Researcher: The target is a cyanophage baseplate Pam3 plug gp18 domain-containing protein from Pelistega: MYLVPILVGVSYQEQVLDFEGMKIRITLKYNSVCRFWTMDVFEIRSKQMLAQGLSLVCGIPLLNRTLQSFEMFVSDESGENLDPIELSDLGSRNLLFIDLKERL

The starting antibody Fv, numbered sequentially along each chain, is: VH: DVQLKQSGPGLVQPSQSLSITCTVSGFSLTDYFVHWVRQSPGKGLEWLGVISREGETKYNAAFISRLTISKDNSKSQVFFKMNSLQANDTGIYYCGRKFAPSGLAYWGQGTSVTVSS VL: DIQMTQTTSSLSASLGDRVTISCRASQDIDNYLNWYQQKPDGTVKLLIYYAAHLASGVPSRFSGSGSGTDYSLTISNLEQEDIATYFCQQNREYPYTFGGGTKLEIK

Here is the predicted structure of the unmutated complex.
């Protein structure tokens, strides 16, 4: 399991992760009007958009239903299972993780 | 709301079989693995095995000769069967599902099993 | 198989206390370590996942720490409802394995 590094308080940020032989570009965007975060996920080597405009919600697996071997999830470190709704939430109270899907 | 509800007989004669049904709600068995764990006075908590989304199984080597896990996706049911029970198999048997990252976040209420002497 | 050891089998403390429960793995488990609470009625609840992260609905007085082979669960401001047995568990590899448990009682 890998913690995605996030710049707290930055409304637009993009990074490339090397994860399990994949190069994954993650784009995070904050919508200040509606108070939610979205994520784009692009696999660089296959040139495949895996998610676009995906709302970050806490407590469920993200990208679980793709054909990719990985999934992502958003935690709430307060234990209240609250979504990231403030600019400062993502990277602090809410963390973003990437891990391999459960397999035998 | 994710729930796992267990049924099955709690009193078993020596050398007989244990059957437990885990009925799930709030999720599909085509999306998640279901794990089985027991707790006994002699050995504490033991992981027994798992059934995958595709219906493939993996068993703890200590139980593989007498344990069968199966499921019916359309009924949202997972079936646990263990043969040749002995007194040291007395304990509480649980089905469980992981939350996405690692831990078994969702547990059945448990099935108390007594193997009478 | 990875063996998980909780050297303290029972622990007695007072309301409001801070208690720490230790867990050791027989090999590096790379923070794939979970903590569970089992109430006297047999109900099991995930408290901490991936060594340090609170599960949903778990009060912030619970915390996890550690890395490699050595891990700890801390309960601050102990409450009556915390009477339970606490188990660590590794999910680094199959078979998943549990510690022997630490039974917590309130004086």

Modeller: All structures and binding outcomes here are computed predictions, not measurements.

Researcher: Does alanine in place of heavy Phe33 disrupt predicted association?

Modeller: Yes, predicted association is severely disrupted. The CDR-H1 ring rests against target Glu102, Arg103 and Leu104. Alanine probably cannot reach them, and the mutant has no reliable pose.

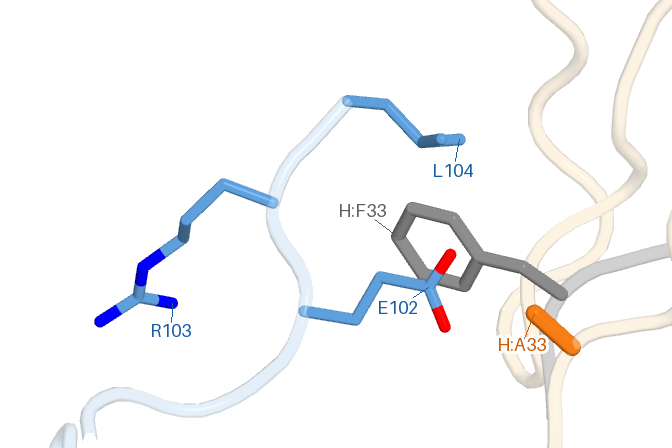
Alanine (orange) in place of heavy Phe33 (gray), with target Glu102, Arg103 and Leu104 (blue). These views use one predicted model apiece and draw its polar contacts as dashes; only those that persist from model to model count as bonds in the text.

Researcher: Tell me what glutamine in place of heavy Phe33, with isoleucine in place of light Ala55, does to predicted affinity.

Modeller: It lowers predicted affinity sharply, leaving the pose uncertain. Polar glutamine may be a poor substitute for the ring, but Ala55, which grazes target Gly79, also changes.

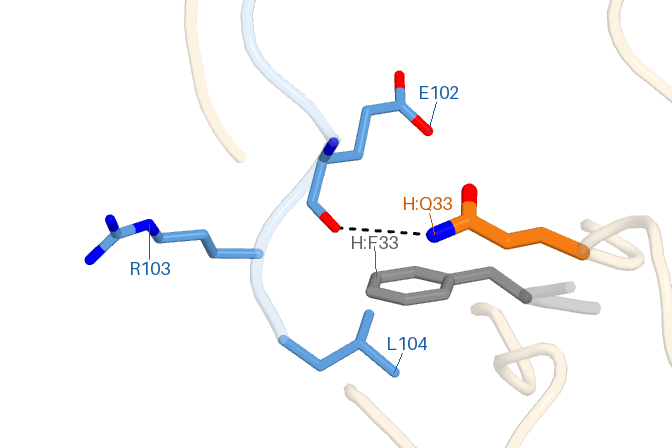
Glutamine in place of heavy Phe33, with target Glu102, Arg103 and Leu104.

Researcher: Suppose proline were present in place of light Leu54. Would we expect a poorer binder?

Modeller: No, a better one is predicted. Leucine touches target Gly79, while proline also meets Glu77, perhaps by stiffening CDR-L2 against that loop. Light Tyr32 gains a hydrogen bond to target Asp99. This becomes the parent sequence.

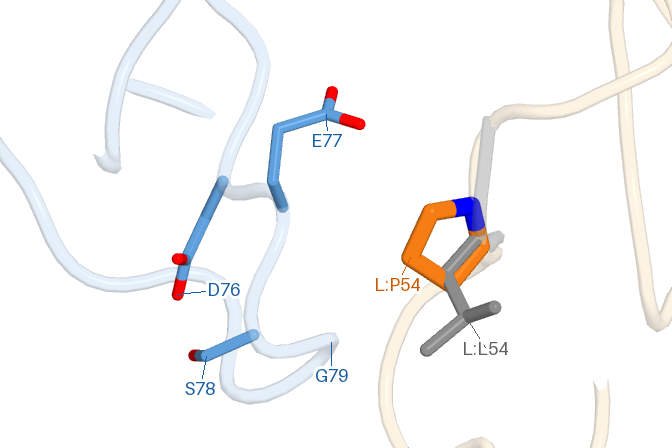
Proline in place of light Leu54, with target Asp76 through Gly79.

Researcher: Does tryptophan in place of heavy Arg53, with leucine in place of heavy Ser102, strengthen predicted binding?

Modeller: Yes, stronger binding is predicted, and both edits carry forward. Position 53 trades a hydrogen bond to the target's Glu102 backbone for contact with its Lys101. In CDR-H3, serine only brushes target Met1, whereas leucine covers Met1 and Phe73, a plausible hydrophobic match. Neither edit can take sole credit.

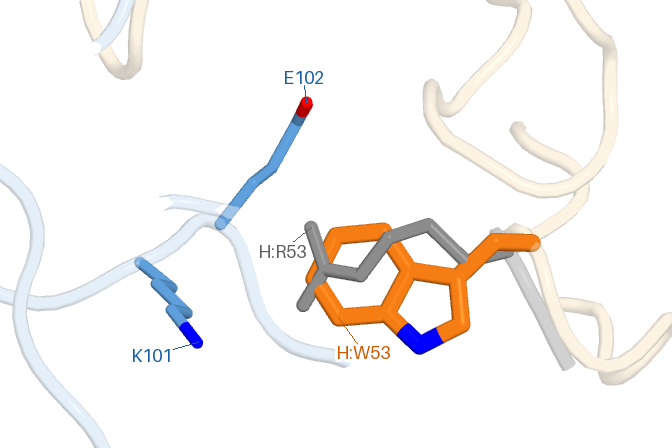
Tryptophan in place of heavy Arg53, with target Lys101 and Glu102.

Researcher: Up, down or flat: predicted binding with isoleucine in place of heavy Leu102?

Modeller: Down, in the prediction, so leucine stays. Isoleucine keeps target Phe73 but loses Met1, and light Tyr94 loses its hydrogen bond to the target's Arg103 backbone. Branching nearer the backbone may fit less well, despite added contacts elsewhere.

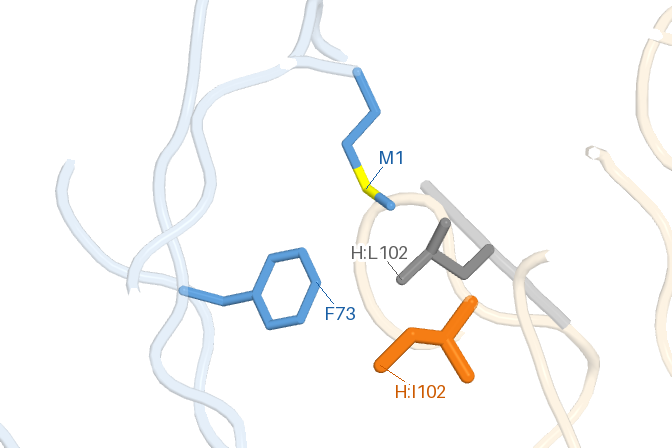
Isoleucine in place of heavy Leu102, with target Met1 and Phe73.

Researcher: I'm considering a heavy-chain mutant with phenylalanine in place of Tyr32, tyrosine in place of Phe33 and glutamate in place of Trp53. Better or worse?

Modeller: Much worse; predicted binding drops and no dependable pose emerges. In the parent sequence, these residues meet target Pro61, Glu102 through Leu104, and Lys101, respectively. Any of the edits could be responsible.

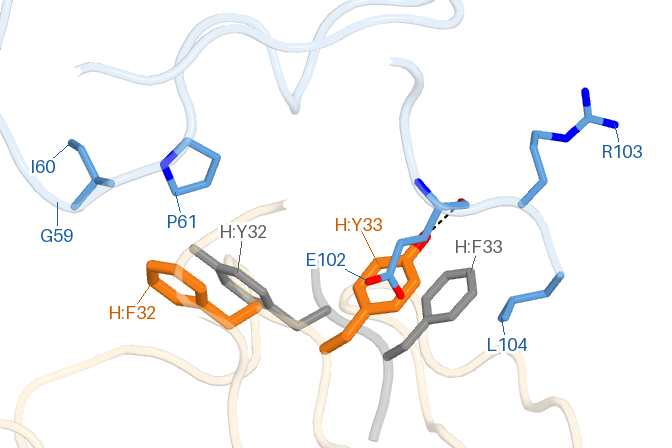
Phenylalanine in place of heavy Tyr32 and tyrosine in place of heavy Phe33, with target Gly59 through Pro61 and Glu102 through Leu104.

Researcher: Do serine in place of heavy Lys58, isoleucine in place of light Ala55 and asparagine in place of light Ser56 disrupt predicted association?

Modeller: Yes, it is severely disrupted, with no settled pose predicted. The original residues lie by target Leu104, Gly79 and Asn81, respectively. Isoleucine might crowd the Gly79 loop, but again it comes with other edits.

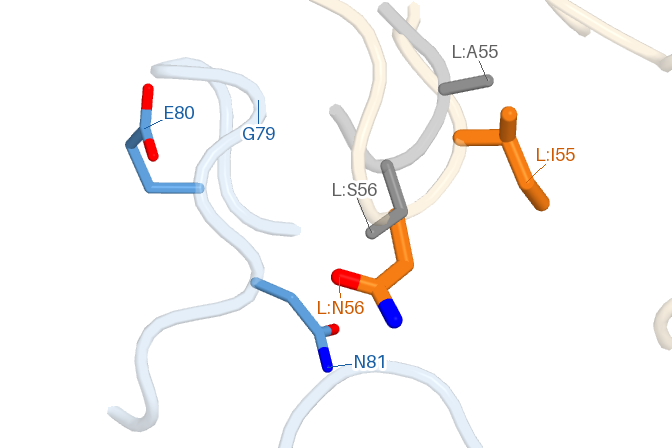
Isoleucine in place of light Ala55 and asparagine in place of light Ser56, with target Gly79, Glu80 and Asn81.

Researcher: What does arginine in place of both heavy Leu102 and light Ser56 do to predicted affinity?

Modeller: It lowers predicted affinity greatly. Heavy Arg102 leaves target Met1 and Phe73 for a salt bridge to Asp99 and backbone hydrogen bonds to Leu100 and Lys101. Light Arg56 still meets target Asn81. The polar gains may not repay the lost hydrophobic contact, though either edit could hurt.

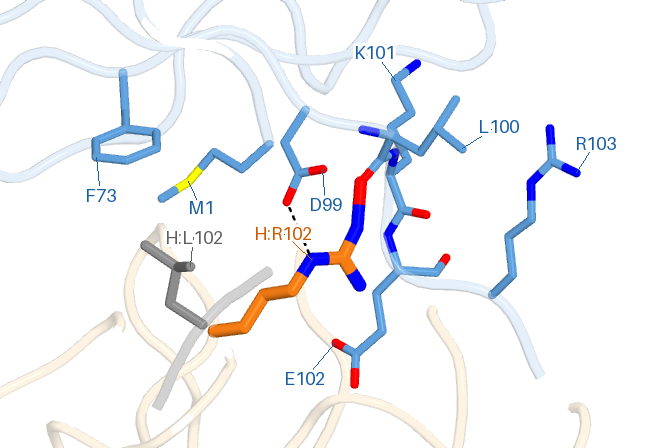
Arginine in place of heavy Leu102, with target Met1, Phe73 and Asp99 through Arg103.

Researcher: Suppose leucine stood in place of heavy Phe33. A poorer binder?

Modeller: Yes, a far poorer one is predicted, without a trustworthy pose. Hydrophobicity alone seems insufficient against target Glu102 through Leu104; the ring's shape probably matters.

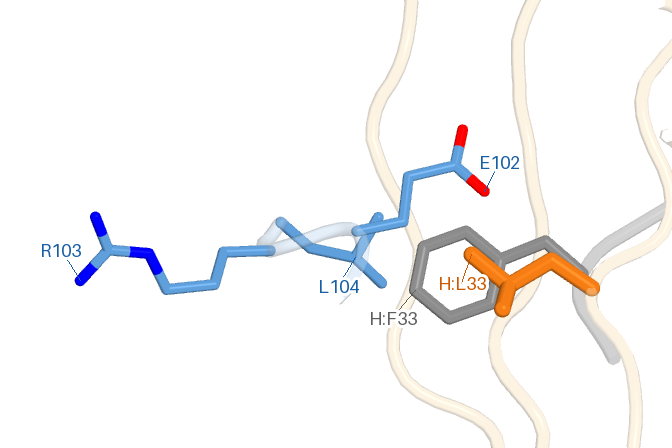
Leucine in place of heavy Phe33, with target Glu102, Arg103 and Leu104.

Researcher: Does glycine in place of heavy Ala100 bring stronger predicted binding?

Modeller: No, predicted binding weakens. Alanine's methyl touches target Phe73, while glycine merely skims Glu71 and Glu102. Glycine may also loosen CDR-H3.

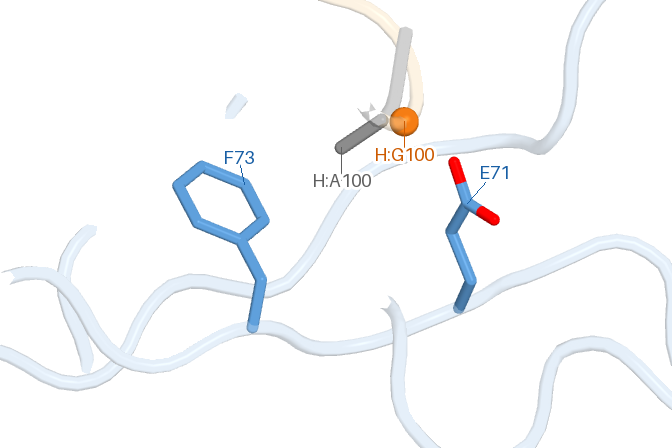
Glycine in place of heavy Ala100, with target Glu71 and Phe73.

Researcher: Up, down or flat: serine in place of heavy Pro101, glycine in place of light Ser56 and phenylalanine in place of light Tyr94?

Modeller: Predicted binding goes up, and all are kept. Proline only leans on target Glu71 and Asp99; serine, with a hydroxyl and backbone NH, hydrogen bonds to Glu71 and the Leu100 backbone. Gly56 eases off target Asn81, and light Val58 gains a backbone hydrogen bond with target Gly79. Phe94 keeps target Leu104 but loses the Arg103 hydrogen bond. Their contributions cannot be separated.

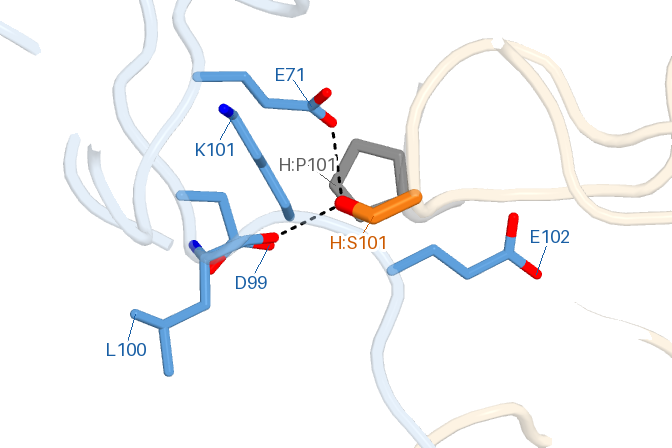
Serine in place of heavy Pro101, with target Glu71 and Asp99 through Glu102.

Researcher: Would a mutant with tyrosine in place of both heavy Asp31 and heavy Leu102, plus lysine in place of light His53, bind better or worse?

Modeller: Far worse by prediction, with the pose unresolved. The edits put at risk Asp31's salt bridge to target Arg65, Leu102's hydrophobic contacts and His53's hold on target Glu77 and Phe97. Which matters most is unclear.

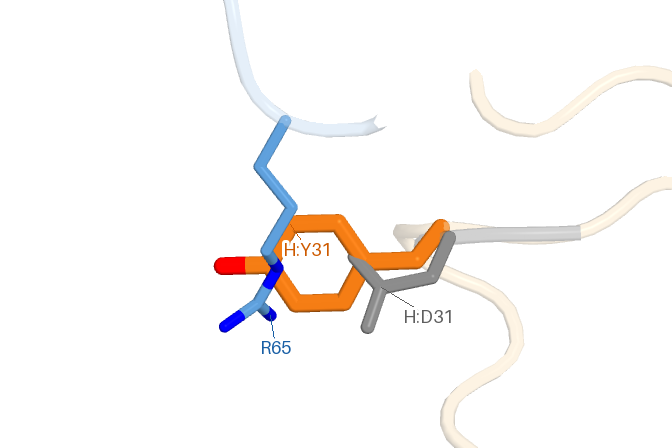
Tyrosine in place of heavy Asp31, laid onto the parent sequence's pose, with target Arg65.

Researcher: Does restoring arginine in place of heavy Trp53 disrupt predicted association?

Modeller: No, predicted association is promoted, and arginine stays. Tryptophan lies against target Lys101. Arginine hydrogen bonds to target Asn64's side chain and backbone, apparently outweighing the like charge of Lys101, and heavy Asp31's backbone also engages Asn64. This hints that Leu102 drove the earlier paired gain, though the background now differs.

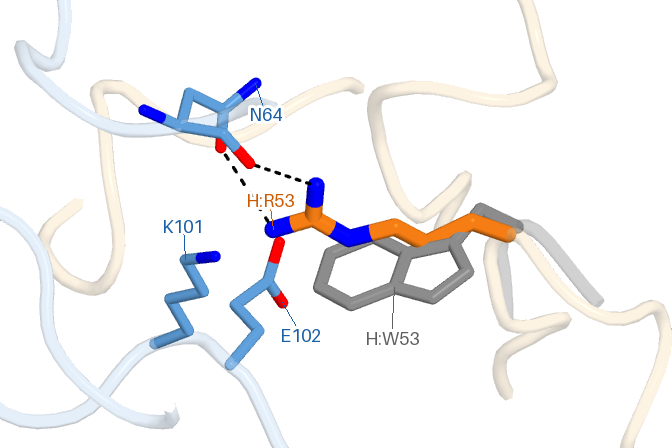
Arginine in place of heavy Trp53, with target Asn64, Lys101 and Glu102.

Researcher: Tell me what lysine in place of light Tyr50 does to predicted affinity.

Modeller: It raises predicted affinity, giving a new parent sequence. Both residues touch target Met1, so local contacts don't explain it. CDR-H3 shifts: heavy Phe99 gains target Ile60 and Pro61, and heavy Ala100's backbone takes over from Ser101 in hydrogen bonding to target Glu71.

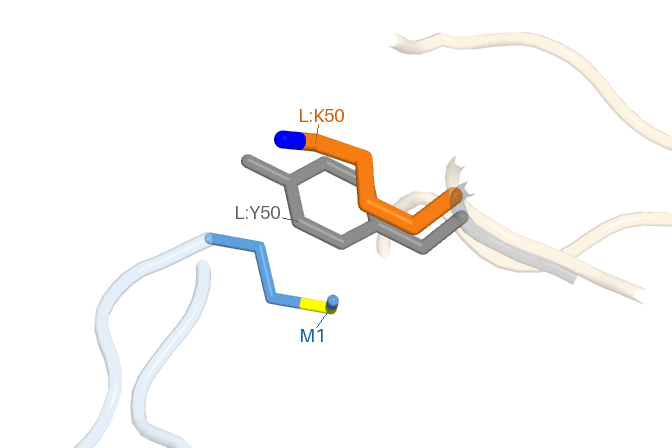
Lysine in place of light Tyr50, with target Met1.

Researcher: Suppose we had arginine in place of heavy Lys98 and leucine in place of light Pro54. A poorer binder?

Modeller: Yes, a much poorer one is expected. Arginine preserves the salt bridge to target Glu102, but leucine loses target Glu77, and heavy Arg53 leaves target Asn64. Proline's earlier advantage makes the reversion a suspect, without clearing arginine.

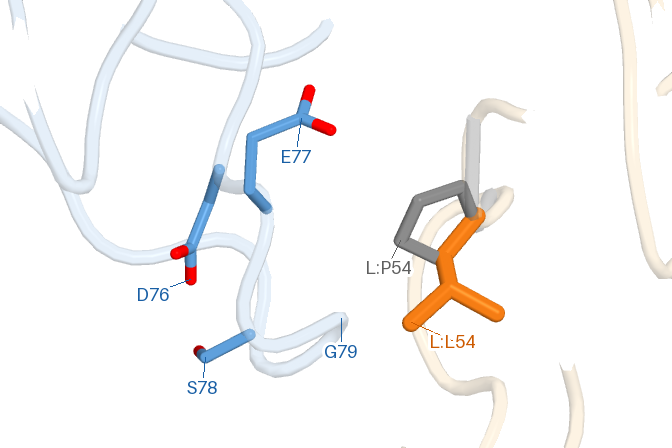
Leucine in place of light Pro54, with target Asp76 through Gly79.

Researcher: Does lysine in place of heavy Ser101 strengthen predicted binding?

Modeller: No, predicted binding weakens greatly. Serine now hydrogen bonds to target Asp99 through hydroxyl and backbone. Lysine forms a salt bridge there but approaches the positive target Arg103, and heavy Asp31 and Arg53 lose their hydrogen bonds to target Asn64. A long cation seems ill suited here.

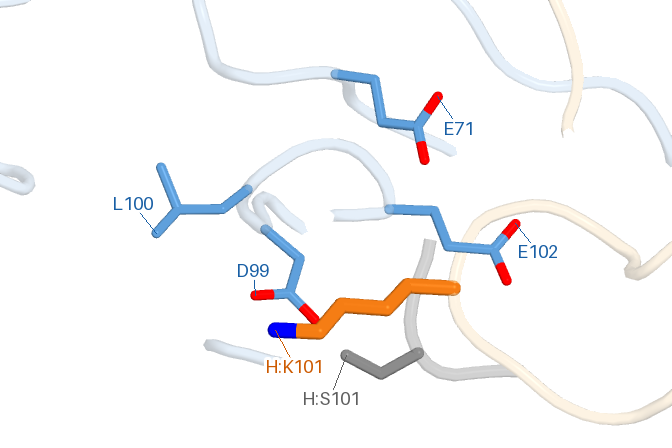
Lysine in place of heavy Ser101, with target Glu71, Asp99, Leu100 and Glu102.

Researcher: Up, down or flat with tryptophan in place of heavy Phe33?

Modeller: Predicted binding is far down. Tryptophan meets the same target residues, but heavy Ser52 loses target Leu104, and CDR-H3 loses its Ile60 contact and Glu71 hydrogen bond. The larger ring may displace its neighbours.

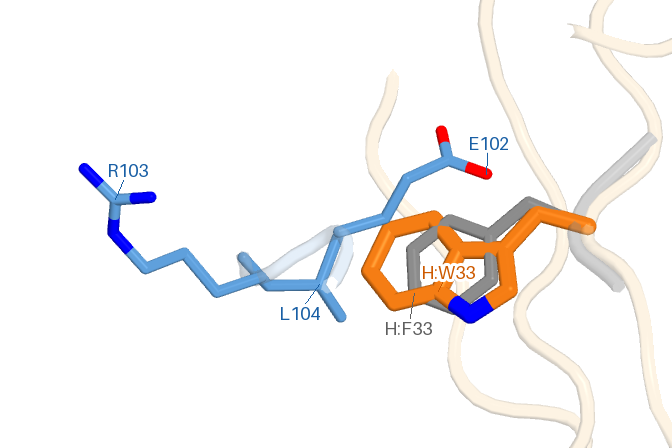
Tryptophan in place of heavy Phe33, with target Glu102, Arg103 and Leu104.

Researcher: I'm deciding whether to order leucine in place of heavy Val50. Better or worse?

Modeller: Much worse; predicted binding drops. Leucine presses on target Leu104, which valine hardly reaches, but heavy Ser52 loses that contact and the hydrogen bonds to target Asn64 disappear. Extra bulk probably nudges the target's tail aside.

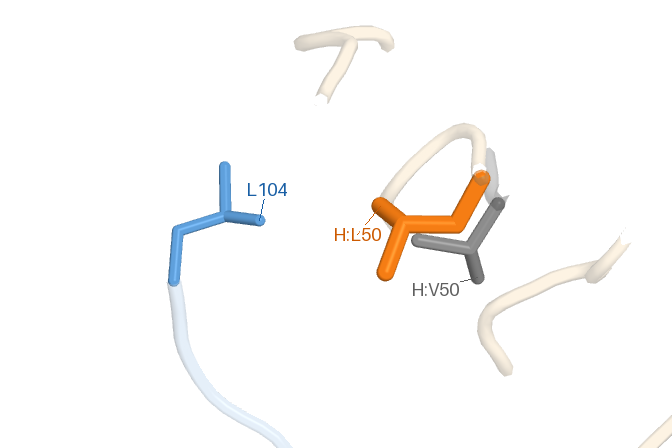
Leucine in place of heavy Val50, with target Leu104.

Researcher: Which design is best overall?

Modeller: The one with heavy Ser101 and Leu102 and light Lys50, Pro54, Gly56 and Phe94. It is predicted to bind far better than the start, with a confidently modelled interface: VH: DVQLKQSGPGLVQPSQSLSITCTVSGFSLTDYFVHWVRQSPGKGLEWLGVISREGETKYNAAFISRLTISKDNSKSQVFFKMNSLQANDTGIYYCGRKFASLGLAYWGQGTSVTVSS VL: DIQMTQTTSSLSASLGDRVTISCRASQDIDNYLNWYQQKPDGTVKLLIYKAAHPAGGVPSRFSGSGSGTDYSLTISNLEQEDIATYFCQQNREFPYTFGGGTKLEIK

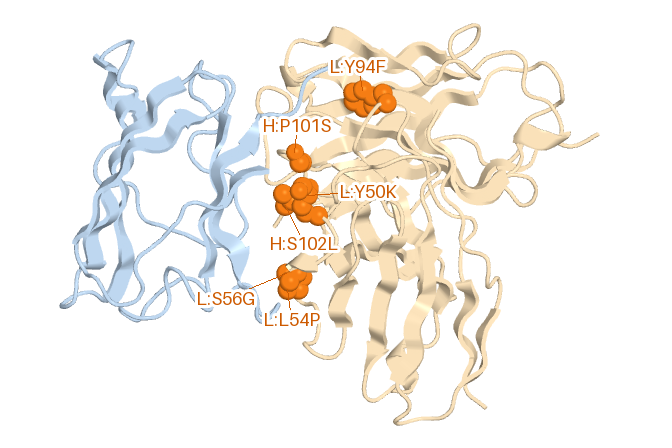
The final complex, with target pale blue, binder pale orange and side chains differing from the start as orange spheres.

Researcher: What does this target want from a binder?

Modeller: The predictions favor a close fit around the target's tail, Glu102 through Leu104: phenylalanine at heavy 33, compact valine at heavy 50, and heavy His35 and Lys98 as polar partners for Glu102. Heavy Asp31 and Arg53 supply charge and hydrogen bonds to target Arg65 and Asn64.

In CDR-H3, they favor hydrophobic Phe99 and Leu102 over target Phe73, with small Ala100 and Ser101 hydrogen bonding to target Glu71 and Asp99. On the light chain, they favor Lys50 by target Met1, and His53 and Pro54 along the target's Glu77 to Gly79 loop.

They disfavor resizing heavy Phe33, enlarging heavy Val50, glycine at heavy 100, lysine at heavy 101 and isoleucine at heavy 102. A new salt bridge or closer contact seems to offer little when it unseats the surrounding interface.